# Mutating a nanobody against a BppU N-terminal domain-containing protein

The target is a BppU N-terminal domain-containing protein, and the sequence used may be just one domain of it. The site covers its N-terminal segment, a strand with the loop that follows, and residues near the C-terminus.

Target sequence: MALKANITIDQGTTYSTSIDVTDDNGDPVDLTGYTGAAQLRKHYTSTNAHAFAVSIANAAGVVTLSMTANTTGNIVAGRYVYDCELTDPQGTVSRLIEGIVTVTPQVTR

Starting nanobody (VHH): QLQLVESGGGLVQAGGSMRLSCAASRNTIDYSMGWHRQAPGKQRELVAKIGKRLNLYADSVKGRFTISRDNTKNTVYLQMNSLKVEDTAVYYCAAQEQDSYDDYWGQGTQVTVSS

In silico complex, binder last:
Amino acid sequence: MALKANITIDQGTTYSTSIDVTDDNGDPVDLTGYTGAAQLRKHYTSTNAHAFAVSIANAAGVVTLSMTANTTGNIVAGRYVYDCELTDPQGTVSRLIEGIVTVTPQVTR
Amino acid sequence: QLQLVESGGGLVQAGGSMRLSCAASRNTIDYSMGWHRQAPGKQRELVAKIGKRLNLYADSVKGRFTISRDNTKNTVYLQMNSLKVEDTAVYYCAAQEQDSYDDYWGQGTQVTVSS
């Protein structure tokens, strides 16, 4: 079941967030062999997207979503939808996190 | 309607610890619960979020803050350790229903970290 989380990105700044993935006992899930992809779009069906970098700390069960200041600076301020999907070593795709991204306008350029 | 009441804020020295509580008016099992903060002159930012098997942290607080939930008390906690002056902000509890984008917000509790 995906985590629903609404986040804010300040346009033109570096963004990063970390997600701990745990089992029913609260222990880290081993994510060895997993890959991830995460994007934001103006609307669910929009063809234009901005990608997060997805980094996985395998045995620690930590997924980090990040975006450089250059990338966030090129995103028009406004509200977007996003998700992050993980793909396991067998090719099974699951959704890790989803929600709304609000990109706030920058003043300094 | 779901009501959220924060408590536990106040003044604390840098390097210190503080625990915030968010009491919900009813069971929150179908909600993603979280803490946001707004520092003077800044936009409100997500600090931590707790789901069923996933905890999210902003990088600025990872390793120092811990979110937890006690479903028997309908309460969400934010344990804040190794506090820094930059953690000074109003902290808001928020809930988001699984099948909706409607947010529920508390009134906020002030956390002030002095050097």
């Amino acid at each position: 079941m995906a985590l629903k989380a609404n986040i804010t990105i300040d346009q033109g700044t570096t963004y990063s967030t970390s997600i701990d993935v745990t089992d029913d006992n609260g222990d880290p899930v081993d994510l060895t062999g997993y890959t991830g992809a995460a994007q934001l779009r103006k609307h669910y069906t929009s063809t234009n997207a901005h990608a997060f970098a997805v980094s996985i700390a395998n045995a620690a069960g930590v997924v980090t979503l990040s975006m450089t200041a250059n990338t966030t600076g090129n995103i028009v301020a406004g509200r977007y939808v996003y998700d992050c999907e993980l793909t396991d070593p067998q090719g099974t795709v699951s959704r890790l996190i989803e929600g709304i991204v609000t990109v706030t306008p920058q003043v300094t350029r | 309607q779901l009501q959220l009441v924060e408590s536990g804020g106040g003044l604390v020295q840098a390097g210190g610890s503080m625990r915030l509580s968010c009491a919900a008016s009813r069971n929150t099992i179908d909600y993603s619960m979280g803490w946001h903060r707004q520092a003077p002159g800044k936009q409100r930012e997500l600090v931590a979020k707790i789901g069923k098997r996933l905890n999210l942290y902003a990088d600025s607080v990872k390793g120092r803050f811990t979110i937890s939930r006690d479903n028997t008390k309908n309460t969400v906690y934010l344990q804040m350790n190794s506090l820094k002056v930059e953690d000074t902000a109003v902290y808001y509890c928020a809930a988001q229903e699984q099948d909706s984008y409607d947010d529920y917000w508390g009134q906020g509790t002030q956390v002030t970290v002095s050097s």

Every structure and binding effect here comes from computation rather than measurement. Numbering runs sequentially along each chain, without an antibody scheme. Target residues are always marked as such; all others belong to the nanobody. Each variant is built on and compared with the incumbent, the best design so far, beginning with the starting nanobody.

1. What do L54G, Q98L and S100R do together? In CDR2, L54 rests against target L3, I19, V21 and L96, while in CDR3 the backbones of Q98 and S100 hydrogen-bond to target K4. The combination is predicted to be severely damaging. No reliable bound pose emerges. Removing leucine from a hydrophobic patch is a plausible cause, though the CDR3 mutations may contribute.

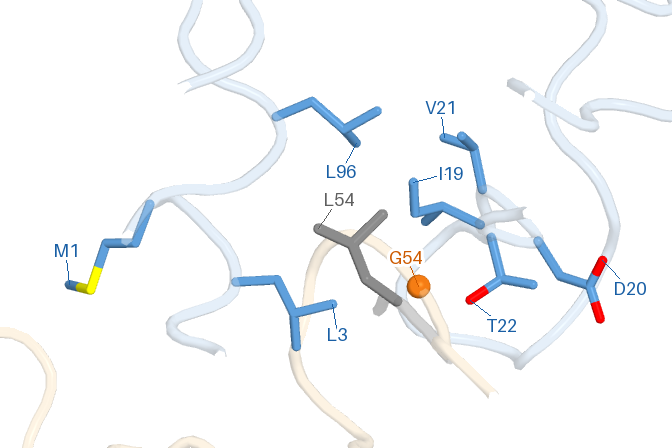
L54G beside target L3, I19, V21 and L96, with the old side chain gray, the new one orange and target residues blue. Throughout, dashed lines are the polar contacts of just the one model drawn; only those that persist from model to model count as bonds in the text.

2. How does a variant with Y57N, Q98Y and S100Q fare? Y57, in CDR2, bonds through its backbone to target T17 and S18, as Q98 and S100 do to target K4. These mutations are predicted to be highly damaging, and the nanobody's placement becomes uncertain. The new residues could in principle make the same backbone bonds, so the contacts offer no clear explanation.

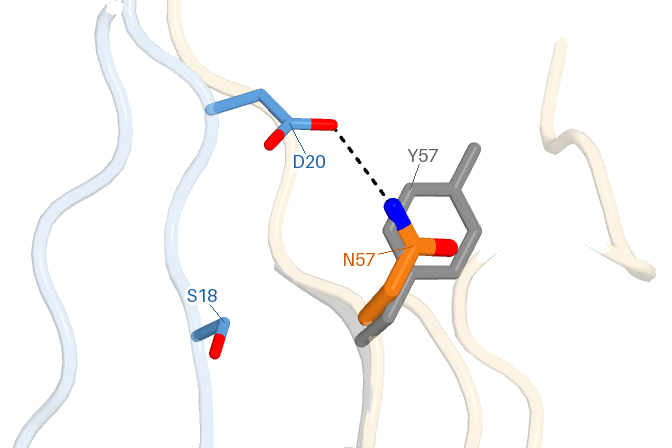
Y57N with target S18 and D20.

3. What follows from N55D with Q96A? N55 in CDR2 pairs backbone to backbone with target D20, and Q96 in CDR3 touches target K4 and hydrogen-bonds to target N6. The pair is predicted to be very damaging, leaving no dependable model of the complex. Aspartate may repel target D20, and alanine lacks glutamine's hydrogen-bonding amide.

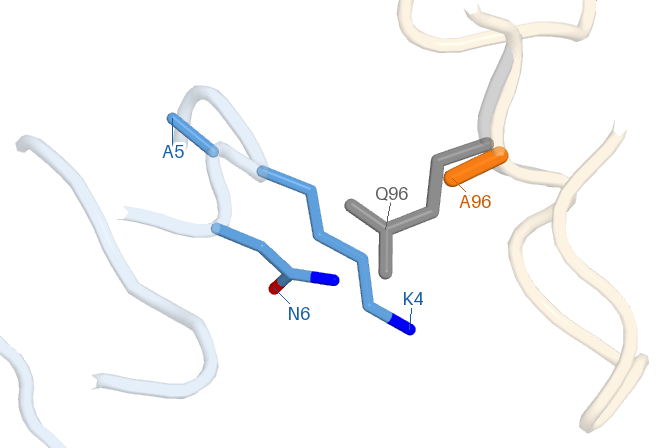
Q96A laid onto the earlier design's pose, near target K4, A5 and N6.

4. What about S32V, L56I and Q98D? S32 in CDR1 lies against target K4 and bonds to its backbone, L56 in CDR2 contacts target L3 and I19, and Q98 bonds to target K4. This variant is predicted to be damaging. Its pose is unresolved, so loss of the serine hydroxyl is only one possible reason.

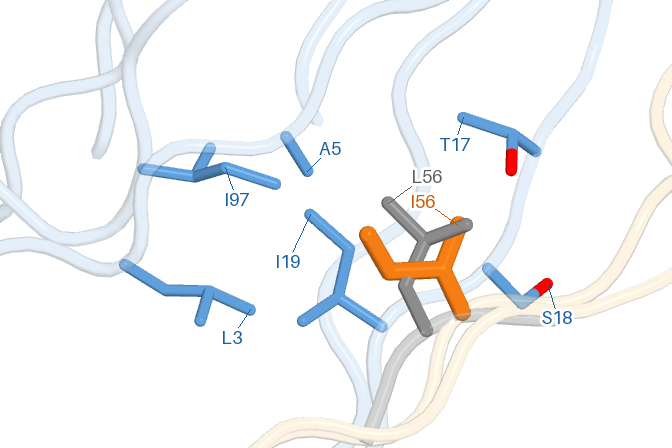
L56I among target L3, T17, I19 and I97.

5. How do G51F and L56I act together? G51 in CDR2 only grazes target L3, while L56 sits on target L3 and I19. They are predicted to be strongly damaging. No convincing pose is available to show whether the added ring or the branched isoleucine is responsible.

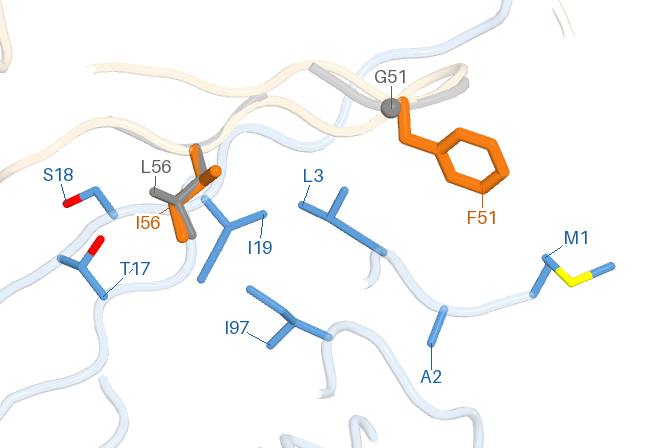
L56I and G51F near target M1, A2, L3 and I19.

6. What happens with S32Q and Q96W? Both original residues touch target K4, and Q96 also bonds to target N6. The mutations are predicted to be severely damaging, with no trustworthy binding geometry. Two larger side chains may crowd the target's N-terminal segment.

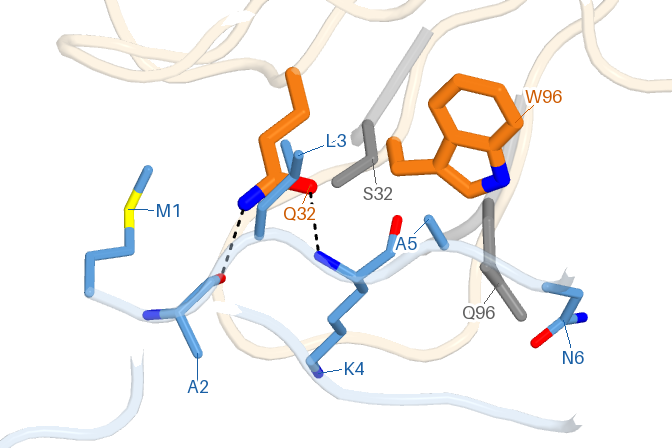
S32Q and Q96W along target M1 to N6.

7. What is the effect of L54W, N55R and L56A? The two leucines cover the patch around target L3 and I19, and N55 pairs with the backbone of target D20. Rewriting this stretch is predicted to be highly damaging. The complex cannot be modelled with confidence, perhaps because tryptophan overfills one part of the patch while alanine underfills another.

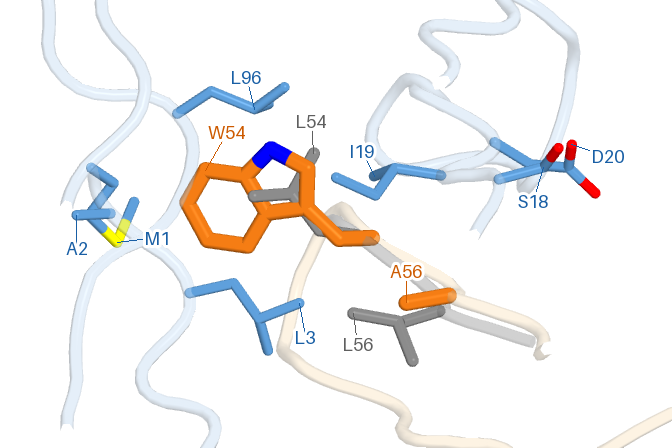
L54W and L56A facing target L3, I19 and L96.

8. Where do R53H, L54V and Q96N lead? R53 in CDR2 makes backbone bonds with target T22 and a salt bridge with target D24. L54 covers target L3, I19, V21 and L96, and Q96 meets target K4 and N6. The set is predicted to be strongly advantageous, and this variant becomes the incumbent. H53 keeps the backbone bonds, lies against target T22, D23 and D24, and hydrogen-bonds to target D24. V54 retains only target L3 and L96, and N96 only target K4. Since those two lose contacts, histidine's fit on the loop is the likeliest source of the gain, although it is not tested alone.

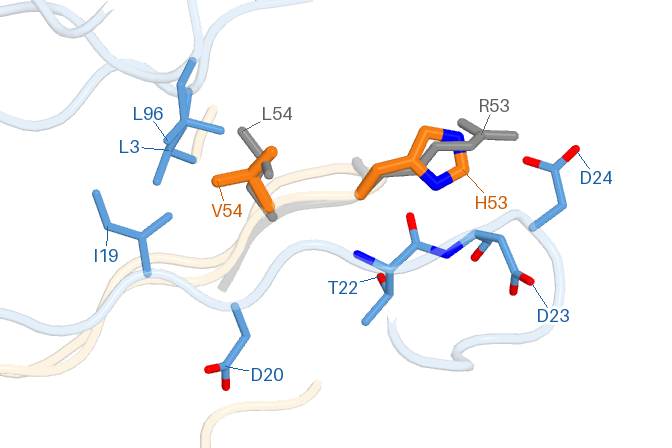
R53H and L54V with target L3, T22, D23, D24 and L96.

9. How does the incumbent respond to S32A and V54Y? S32 bonds to the backbone of target K4, and V54 touches target L3 and L96. The change is predicted to be damaging. Y54 additionally reaches target A2, I19 and V21, but A32 loses the hydrogen bond and H53 leaves target D23. Those losses may outweigh the ring's wider coverage.

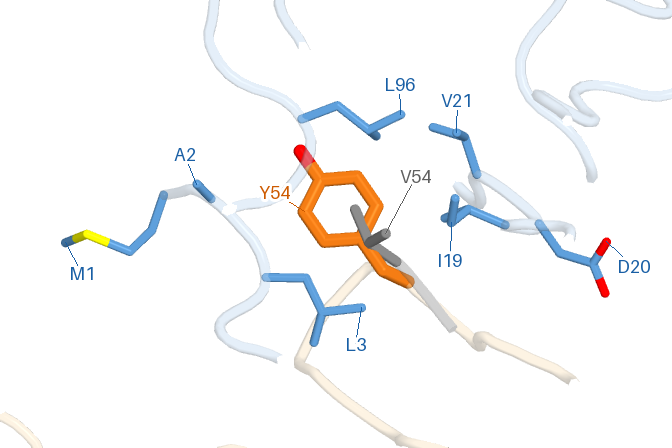
V54Y amid target A2, L3, I19, V21 and L96.

10. What comes of Y31D with G51Y? Y31 in CDR1 has no lasting contact with the target, and G51 merely brushes target L3. The pair is predicted to be advantageous, and both mutations carry forward. Y51 lies across target M1, A2 and L3, L56 gains contact with target L3, and Y101 in CDR3 with target K4 and E98, while K49 leaves target A5. Covering the target's N-terminus probably helps. D31 makes no stable contact, but could act indirectly.

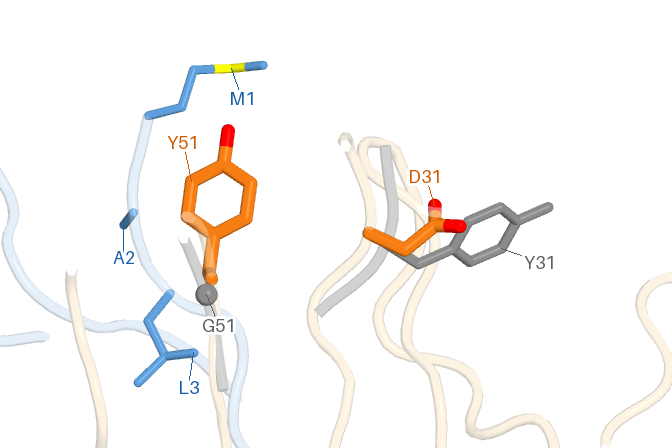
G51Y and Y31D, shown with target M1, A2 and L3.

11. What if Y51L is combined with S100D? Y51 spans target M1, A2 and L3, whereas S100 now scarcely reaches target K4. The result is predicted to be very damaging. Both new residues keep the same partners, but L56 loses target L3 and Y101 loses target I100, suggesting a less favorable seating of the neighboring residues.

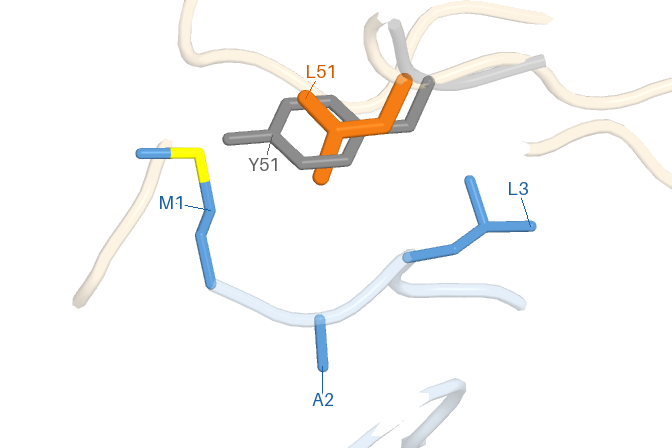
Y51L against target M1, A2 and L3.

12. How do H53L and S100N compare with the incumbent? H53 lies along target T22 to D24, bonding to target D24 and the backbone of target D23, and S100 skims target K4. They are predicted to be severely damaging. L53 preserves the packing and the backbone bonds to target T22, but not the bonds to target D23 and D24. With N100 still marginal, losing those polar interactions is the likely cause.

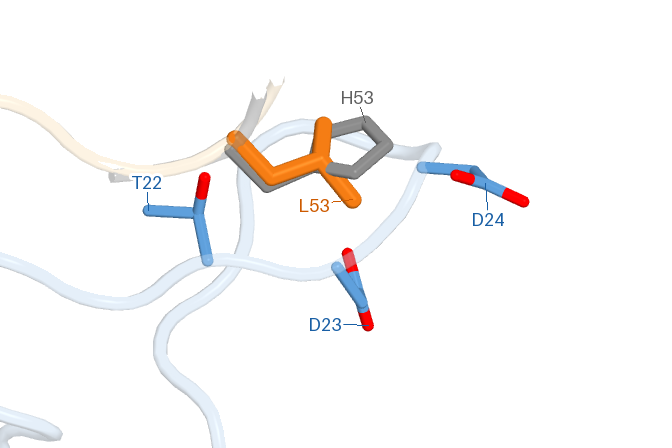
H53L at target T22, D23 and D24.

13. What do S32D and L56F bring? S32 touches and bonds to target K4, and L56 rests on target L3 and I19. Together they are predicted to be damaging. D32 keeps only the hydrogen bond, and F56 trades target I19 for target A5, I7, T17 and I97. K49 and N55 gain hydrogen bonds, but H53 loses bonds to target T22 and D24, and Y57 its bond to target T17. The larger ring may push CDR2 out of alignment.

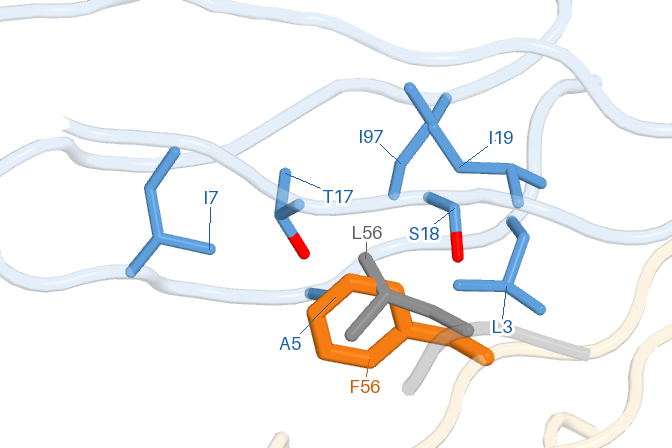
L56F surrounded by target L3, A5, I7, T17, I19 and I97.

14. What results from I50V, Y51N and S100Q? I50 in CDR2 hardly meets target L3, S100 hardly meets target K4, and Y51 covers target M1 to L3. The mutations are predicted to be tolerated, with essentially no change, so the incumbent stays. N51 touches target L3 and bonds to the backbone of target M1, while R44 and K49 gain bonds to target T8 and K4, respectively. These may offset reduced packing at positions 51, 53 and 56.

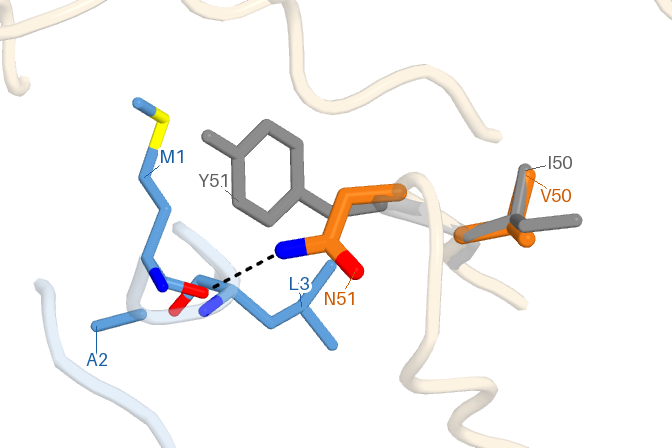
Y51N and I50V next to target M1, A2 and L3.

15. How does Y51L fare alongside D30G? D30 in CDR1 has no persistent target contact, and Y51 lies over target M1 to L3. This pairing is predicted to be highly damaging. G30 just grazes target M1, L51 misses target A2, and L56 loses target L3. Both variants containing L51 do poorly, which implicates leucine, although the tolerated N51 variant loses similar packing and the contacts therefore explain little.

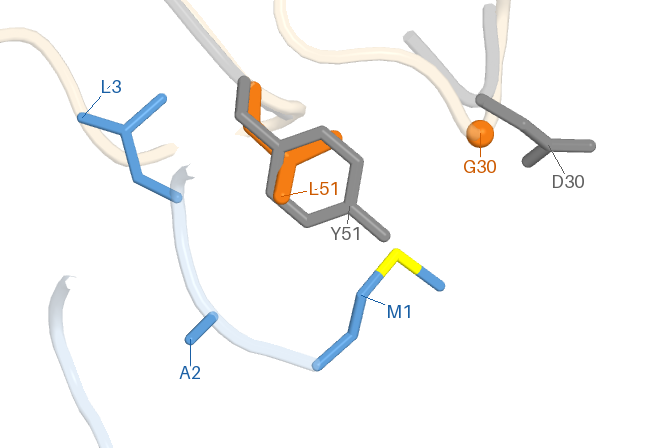
Y51L and D30G, shown with target M1, A2 and L3.

16. What do Y51R and V54L change? Y51 contacts target M1, A2 and L3, and V54 contacts target L3 and L96. This variant is predicted to be advantageous and takes over as the incumbent. R51 holds target M1 and L3, the restored L54 adds target I19 and V21, and framework residue D59 gains a backbone bond with target S16. Fuller hydrophobic coverage and longer strand pairing could explain the gain, but the two mutations' shares cannot be separated.

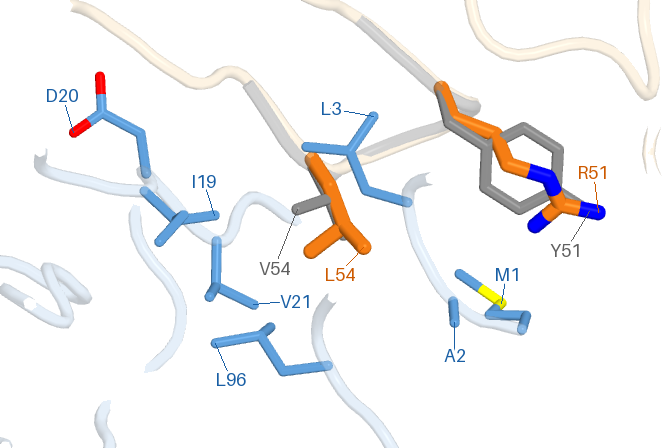
V54L and Y51R with target M1, L3, I19, V21 and L96.

17. What is the outcome of S32T plus S100G? S32 sits against target K4 and bonds to its backbone, while S100 makes only glancing contact with that lysine. The pair is predicted to be strongly damaging. T32 keeps the bond and adds target L3, but Y57 loses its backbone bonds to target T17 and S18, and framework residue Q43 leaves target T104. The extra methyl group or a more flexible CDR3 may shift the whole nanobody.

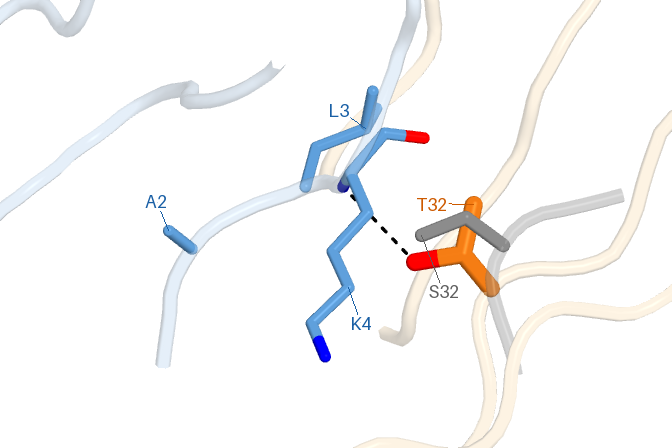
S32T beside target A2, L3 and K4.

18. How do R51Y, H53R and L56I play out? R51 touches target M1 and L3, H53 bonds along target T22 to D24, and L56 meets target L3 and I19. The combination is predicted to be severely damaging. Y51 adds target A2, and I56 adds target T17 and I97. R53 forms a salt bridge with target D24 but lacks the bond to target D23. Meanwhile L54 loses target I19, and D59 its backbone bond with target S16, so the added contacts seem to come at the expense of the fit along the strand.

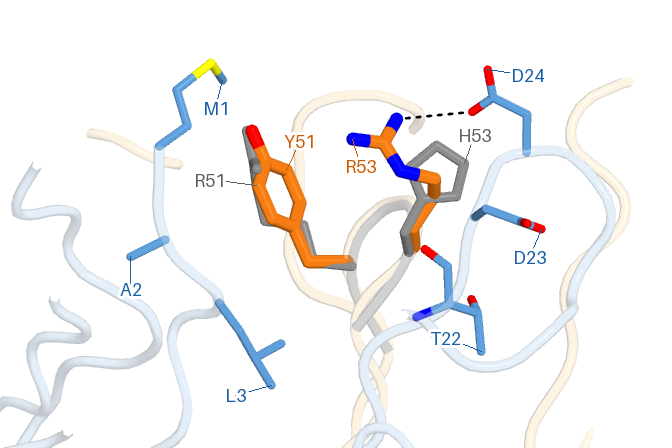
H53R and R51Y with target M1 to L3 and T22 to D24.

The best design overall is variant 16, which differs from the start by Y31D, G51R, R53H and Q96N. Together these are predicted to be strongly advantageous, and the interface is modelled with confidence.

Final sequence: QLQLVESGGGLVQAGGSMRLSCAASRNTIDDSMGWHRQAPGKQRELVAKIRKHLNLYADSVKGRFTISRDNTKNTVYLQMNSLKVEDTAVYYCAANEQDSYDDYWGQGTQVTVSS

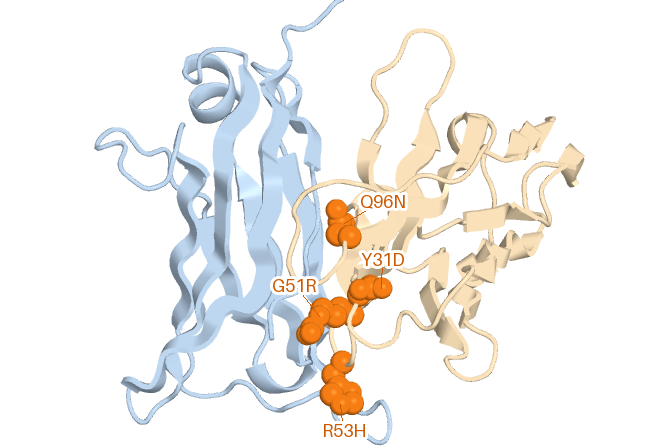
The whole final complex, with the target pale blue, the nanobody pale orange and side chains that differ from the start as orange spheres.

The predictions favor a binder that lays CDR2 and the adjoining framework along target S16 to T22, with backbone bonds from positions 53, 55, 57 and 59 and a salt bridge from K62 to target D20. Histidine is preferred at 53, where it both fits against and bonds to the target's acidic loop. Medium-sized aliphatic side chains suit the patch around target L3 and I19: leucine at 56, and leucine or perhaps valine at 54. At 51, arginine, tyrosine and asparagine all appear in well-placed variants, suggesting a side chain that contacts the target's N-terminus and carries a polar group. Around target K4, the favored arrangement has a small serine at 32, supported by N96, the Q98 backbone and Y101.

The predictions disfavor leucine at 51 or 53, glycine or aromatic rings at 54, and the replacements tried at 32 and 56. Every variant combines mutations, so these single-position preferences remain inferences. More broadly, they argue against adding side-chain contacts at the cost of backbone pairing with the target strand.